User: What stands out at this site on the MMB_0454 family protein from Metamycoplasma equirhinis? Here are the sequences, numbered sequentially rather than by an antibody scheme.

Target: MNYIFVNTKMNFTFQVDIETIKKSINQIFENDDNEIKINNLQINPNMQHSNIEINLTYQIKSLNNFAFETKKILFLIEQKINSLINTKPTNINLVFKGVY

Starting nanobody: QVQLVESGGGSVQAGGSLRLSCAASGSISSFGAVGWFRQAPGKEREGVAALDIGLNILYYADSVKGRFTVSLDNAKNTVYLQMNSLKPEDTALYYCAAGLQPPNRRNPFTGYDYWGQGTQVTVSA

In silico complex, binder last:
Amino acid sequence: MNYIFVNTKMNFTFQVDIETIKKSINQIFENDDNEIKINNLQINPNMQHSNIEINLTYQIKSLNNFAFETKKILFLIEQKINSLINTKPTNINLVFKGVY
Amino acid sequence: QVQLVESGGGSVQAGGSLRLSCAASGSISSFGAVGWFRQAPGKEREGVAALDIGLNILYYADSVKGRFTVSLDNAKNTVYLQMNSLKPEDTALYYCAAGLQPPNRRNPFTGYDYWGQGTQVTVSA
Repeated sequence: MNYIFVNTKMNFTFQVDIETIKKSINQIFENDDNEIKINNLQINPNMQHSNIEINLTYQIKSLNNFAFETKKILFLIEQKINSLINTKPTNINLVFKGVY
Repeated sequence: QVQLVESGGGSVQAGGSLRLSCAASGSISSFGAVGWFRQAPGKEREGVAALDIGLNILYYADSVKGRFTVSLDNAKNTVYLQMNSLKPEDTALYYCAAGLQPPNRRNPFTGYDYWGQGTQVTVSA
């Protein structure tokens, strides 16, 4: 199994499956009024399995709000990852593939 | 009405391994949480490992992390606890438990409603 290990400041630890992280990110954008389309999502754990790098290829419906939508993607992903593994991802790489 | 039945307990020397099983009479997928607990003589029952069934998040007490692994086989309605590198301190009556709600991220060993009868694990020096 491919997990991220999360140490706590309490008397337990927890592990989050990479597949759970993928599903959680995809779900963010399913209800975005079709403004953002995810084409590809790759999540790679670091060597210690304590954090991840995210590679996301995406399209948008209109260029009118490109900067805002791109910042929105970064913000929503960072918040979701923090809620799952108690830290911001090491890196989020976005690849814009144009309008859909 | 859900019954949980543990098996696989026994005696082993320190450093050995055991695999506990917990068979459920009803569908485990209807629960939010399943977990393993233990109670040594004269001590309070403590959580060992737990699984958030919906999210597949695994929780481990610090005393067992890296040595114990919890898993679920939905097709067999069975929860497992693989125990490696066993120590005399692991000697206890081990219980399987299930809860209707997912584990609390800050207190993952509370809120369990259904309990098995336990299986004894004894680890000799």

Advisor: The target's Phe14 stands out, an aromatic ring on a strand it shares with Phe12. The nanobody's CDR2 and adjoining framework run along that strand, making backbone hydrogen bonds, while CDR3 reaches both rings. All structures and binding effects here are computed, not measured.

User: What does Y59N do in the binder's CDR2?

Advisor: Predicted affinity is far lower. Tyr59 lies against the target's Phe12 and Phe14, whereas the Asn59 variant cannot be placed reliably. A small polar amide is probably a poor partner for those rings.

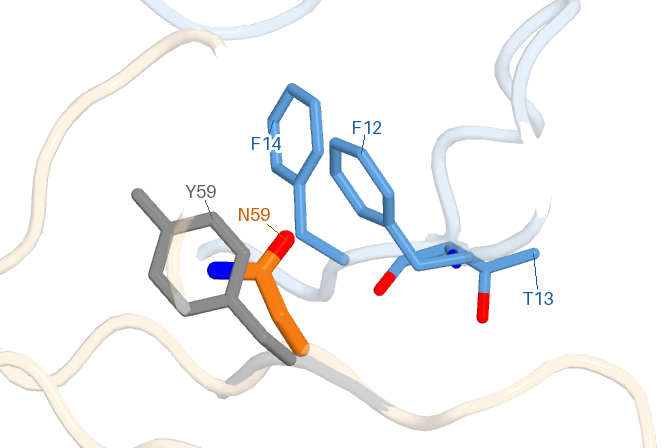
Y59N overlaid on the earlier pose, with the old side chain gray, the new one orange and target Phe12, Thr13 and Phe14 blue. In every panel, a dashed line is a polar contact in that particular model; the description keeps to bonds found in a majority of the models.

User: And Y59V?

Advisor: This change is predicted to improve binding, and it becomes the running best. Val59 keeps both ring contacts. The binder's Asp62 and Lys65 gain hydrogen bonds to target Thr13, and its Pro108 now reaches Phe14. A compact hydrophobic side chain may let the surfaces settle closer.

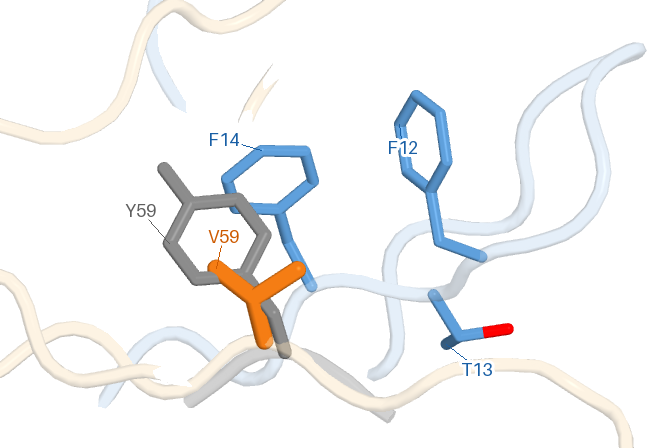
Y59V beside target Phe12, Thr13 and Phe14.

User: What about P108I in CDR3?

Advisor: It is predicted to be very damaging. Pro108 rests on target Phe12 and Phe14, but isoleucine yields no dependable pose. Both are nonpolar, so proline's shape or its restraint on the loop may be what matters.

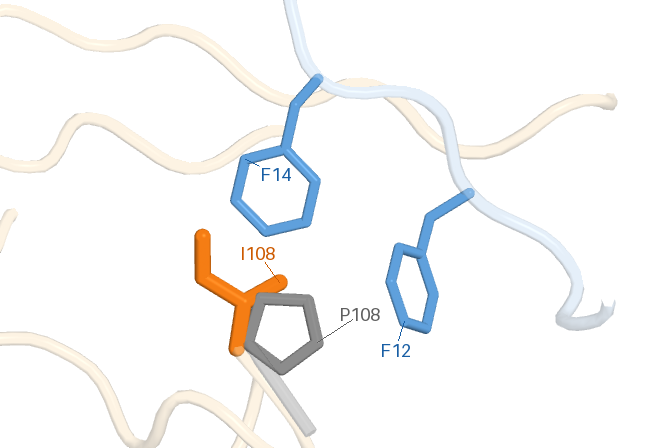
P108I overlaid on the earlier pose, by target Phe12 and Phe14.

User: How does V59I compare?

Advisor: Predicted affinity is about the same, so Val59 stays. Isoleucine touches the same two target phenylalanines, and its extra carbon brings no evident benefit.

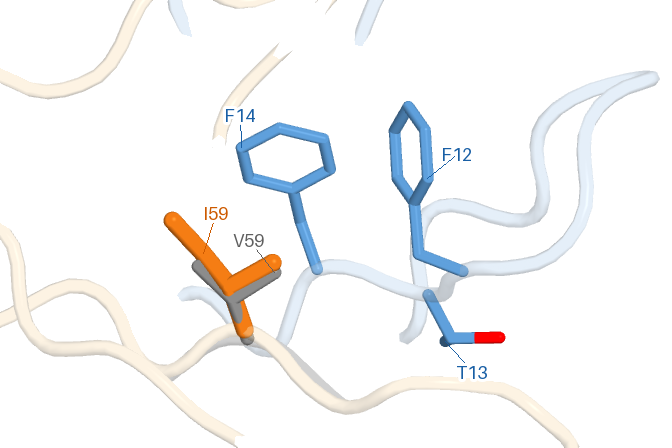
V59I beside target Phe12, Thr13 and Phe14.

User: What happens with R105N in CDR3?

Advisor: The variant is expected to be a much weaker binder. Arg105 lies against target Phe14 and hydrogen-bonds to the backbone of Ser83 and Leu84 in a helix. Asn105 only grazes Phe12 and Phe14, apparently too short to bridge strand and helix. The binder's Lys65 also loses its bond to Thr13.

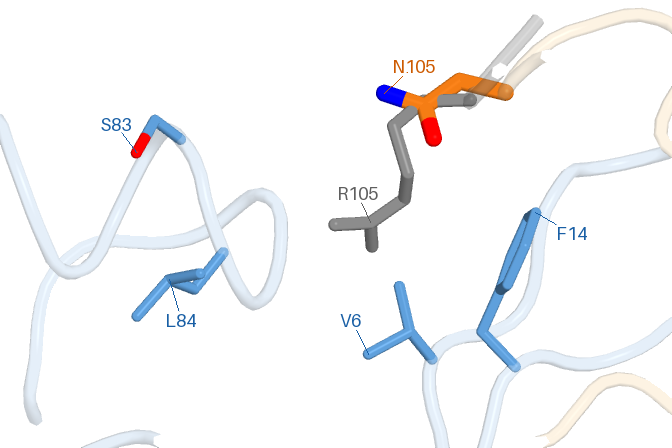
R105N near target Phe14, Ser83 and Leu84.

User: And L58V in CDR2?

Advisor: It is predicted to impair binding severely. Leu58 makes a backbone hydrogen bond with target Gln15, and with valine the binding mode becomes uncertain. Valine could make the same bond, so the contacts don't explain the loss.

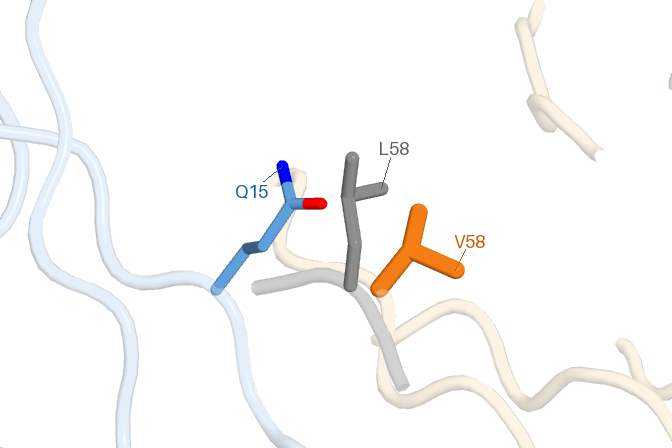
L58V overlaid on the earlier pose, by target Gln15.

User: What about I57K next door?

Advisor: Predicted affinity is much lower. Ile57 nestles against target Phe14 and Val16, while lysine leaves no convincing arrangement. Putting a charge on that nonpolar patch is probably costly.

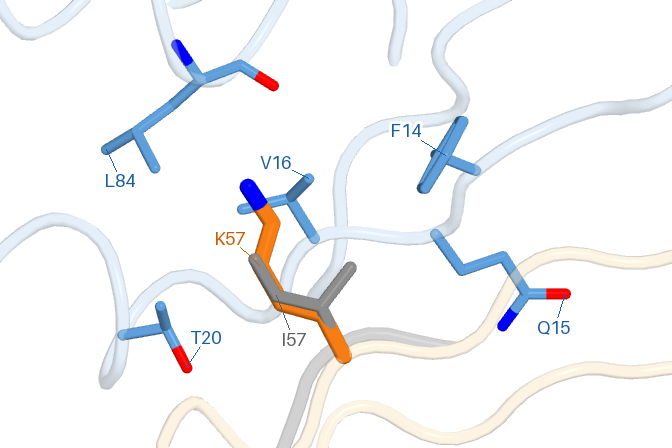
I57K overlaid on the earlier pose, near target Phe14, Val16 and Leu84.

User: How does R105I fare?

Advisor: It is predicted to be very harmful. Arginine's contacts with target Phe14, Ser83 and Leu84 give way to an uncertain pose. Isoleucine is hydrophobic enough for the ring, but its side chain cannot hydrogen-bond to the helix.

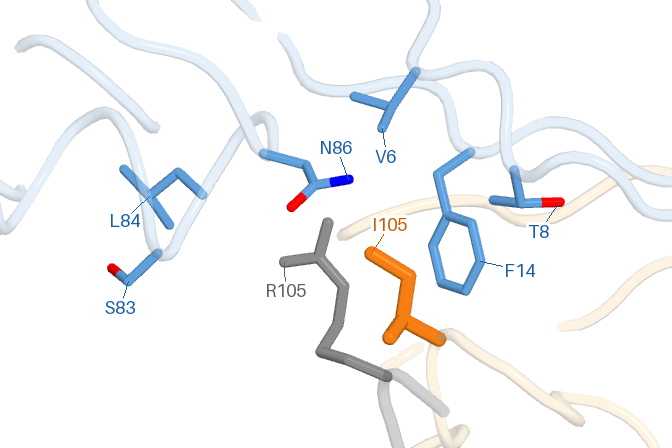
R105I near target Phe14, Ser83 and Leu84.

User: And R105V?

Advisor: A far weaker binder is expected, again without a trustworthy pose. Valine is shorter still and likewise lacks arginine's hydrogen-bond donors.

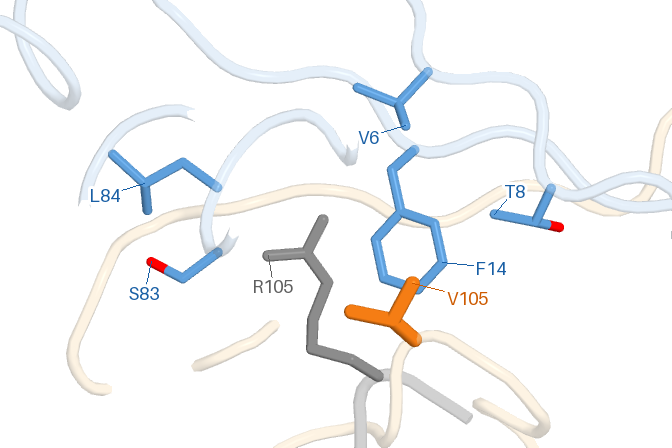
R105V near target Phe14, Ser83 and Leu84.

User: What does an aromatic ring do there, with R105Y?

Advisor: Predicted affinity is far lower. Tyr105 keeps the contact with target Phe14 but loses the bonds to Ser83 and Leu84. The binder's Lys65 also trades its Thr13 hydrogen bond for contact with Phe5. Covering Phe14 alone seems insufficient.

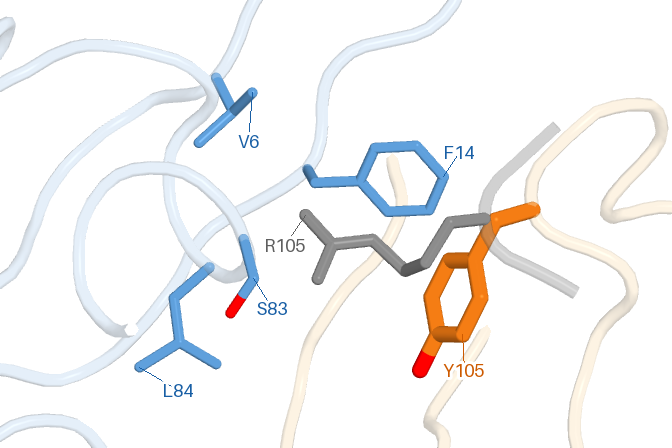
R105Y near target Phe14, Ser83 and Leu84.

User: What about L58H?

Advisor: It is predicted to be tolerated, with no clear gain, so Leu58 stays. His58 preserves the backbone bond to target Gln15. The binder's Asn56 gains a hydrogen bond to Asp17 while Lys65 loses one to Thr13, which may even out.

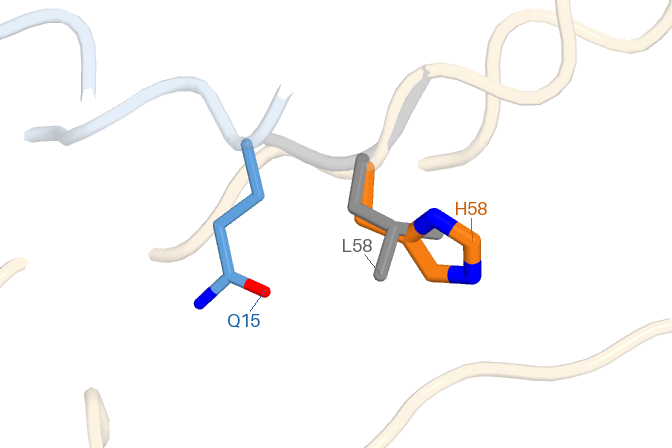
L58H beside target Gln15.

User: And N104G in CDR3?

Advisor: The change is predicted to be harmless but no improvement, and it is not kept. Asparagine and glycine both only brush target Phe14, suggesting that this side chain contributes little.

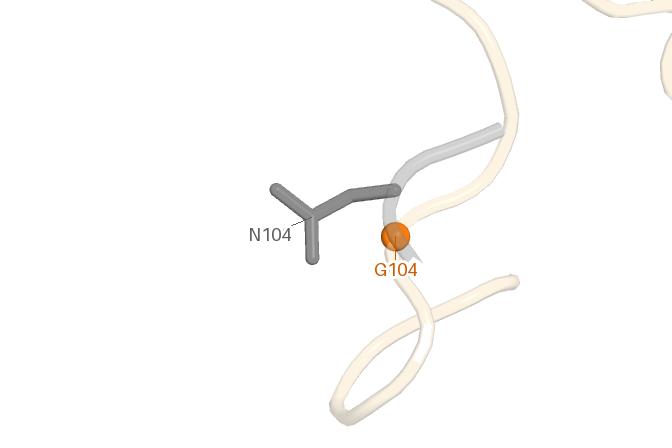
N104G, with no target residue close enough to draw.

User: How does L58R do?

Advisor: Predicted affinity is higher, making this the running best, with Val59 retained. Arg58 keeps the backbone bond to target Gln15 and adds a salt bridge to Asp17, the likely source of the gain. The binder's Lys65 loses its Thr13 hydrogen bond and picks up contact with Phe5.

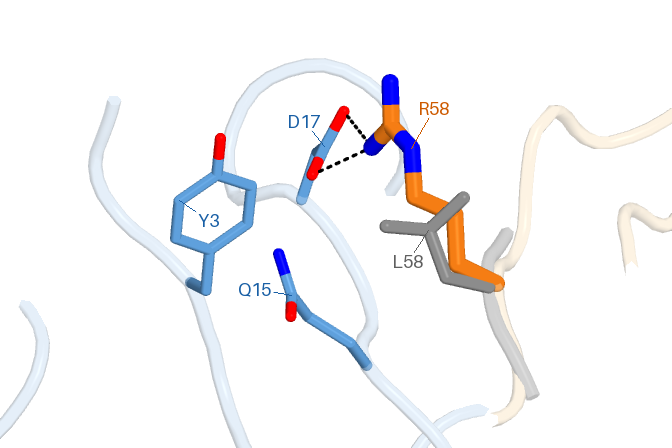
L58R among target Tyr3, Gln15 and Asp17.

User: What about R105K, which keeps the charge?

Advisor: It is predicted to impair binding. Lys105 still lies against target Phe14 and bonds to the Ser83 backbone, but it exchanges the Leu84 bond for one to Asn86. Length and charge seem to recover part of arginine's role, though a single amine may fit the helix backbone less well than a broad guanidinium group.

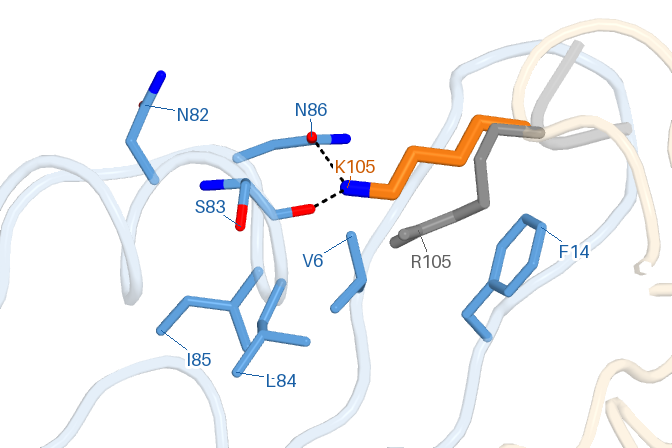
R105K near target Phe14, Ser83, Leu84 and Asn86.

User: And R105T?

Advisor: This variant is expected to be a much weaker binder. Thr105 hardly meets target Phe14 and loses both bonds to the helix, presumably because its hydroxyl cannot reach that far.

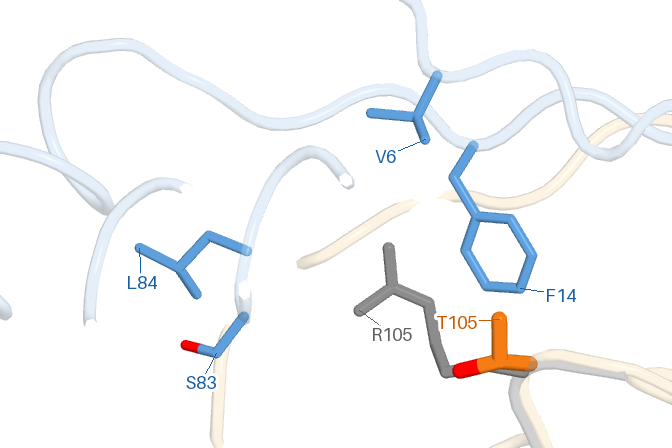
R105T near target Phe14, Ser83 and Leu84.

User: What does N107R do in CDR3?

Advisor: It is predicted to be advantageous, and it joins Arg58 and Val59 in the running best. Asn107 only skims target Phe12, and Arg107 has no consistent target contact, so the contacts don't account for the gain.

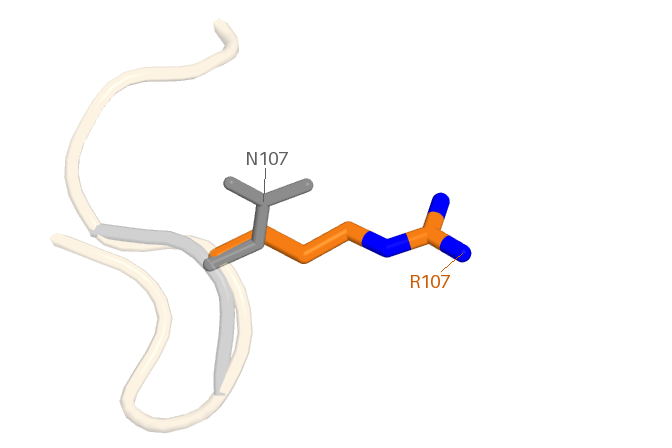
N107R, with no target residue close enough to draw.

User: And R105S?

Advisor: Predicted affinity is much lower. In the running best, Arg105 lies against target Phe14 and bonds to the Leu84 backbone. Ser105 loses that bond and makes only glancing contact with Phe12 and Phe14, consistent with a need for reach.

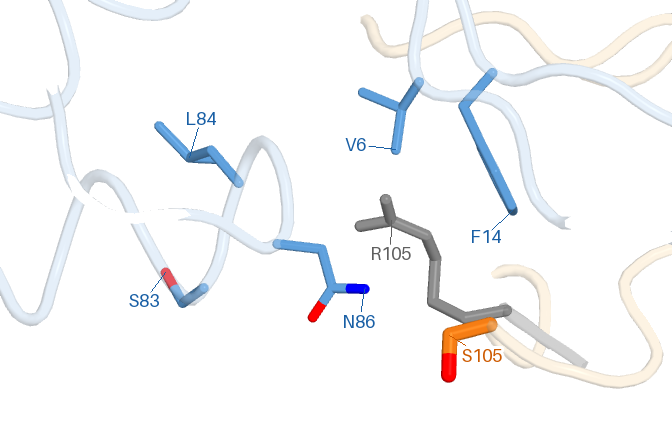
R105S near target Phe14, Ser83 and Leu84.

User: Which design is best overall?

Advisor: The one combining L58R, Y59V and N107R. It is expected to be a far stronger binder than the starting nanobody, although its modelled interface is only moderately certain.

Final nanobody: QVQLVESGGGSVQAGGSLRLSCAASGSISSFGAVGWFRQAPGKEREGVAALDIGLNIRVYADSVKGRFTVSLDNAKNTVYLQMNSLKPEDTALYYCAAGLQPPNRRRPFTGYDYWGQGTQVTVSA

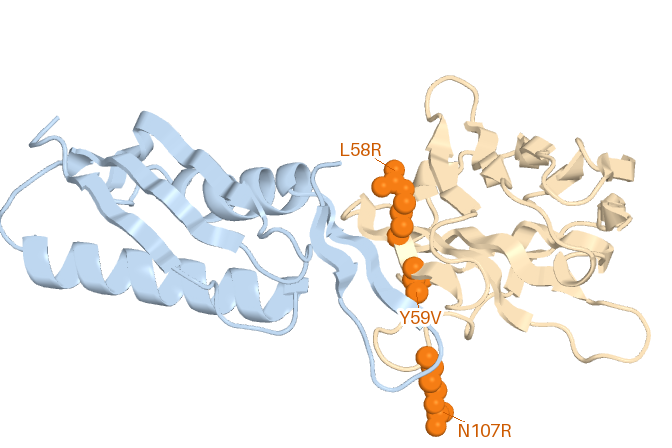
The final complex, with the target pale blue, the binder pale orange and the changed side chains as orange spheres.

User: What does this target want from a binder?

Advisor: The predictions favor nonpolar cover for the target's Phe12, Phe14 and Val16, supplied by the binder's Ile57, valine or isoleucine at 59, and Pro108. Around that patch, binder positions 58, 60 and 62 make backbone hydrogen bonds with target Gln15, Thr13 and Asn11.

They also favor arginine at binder position 58, where it pairs with target Asp17, and at 105, where it spans Phe14 and the helix backbone at Leu84. Arginine at 107 is predicted to be helpful for unclear reasons.

The choices to avoid are lysine at 57, valine at 58, asparagine at 59, isoleucine at 108 and every replacement tried for Arg105, among which lysine is predicted to be the least damaging.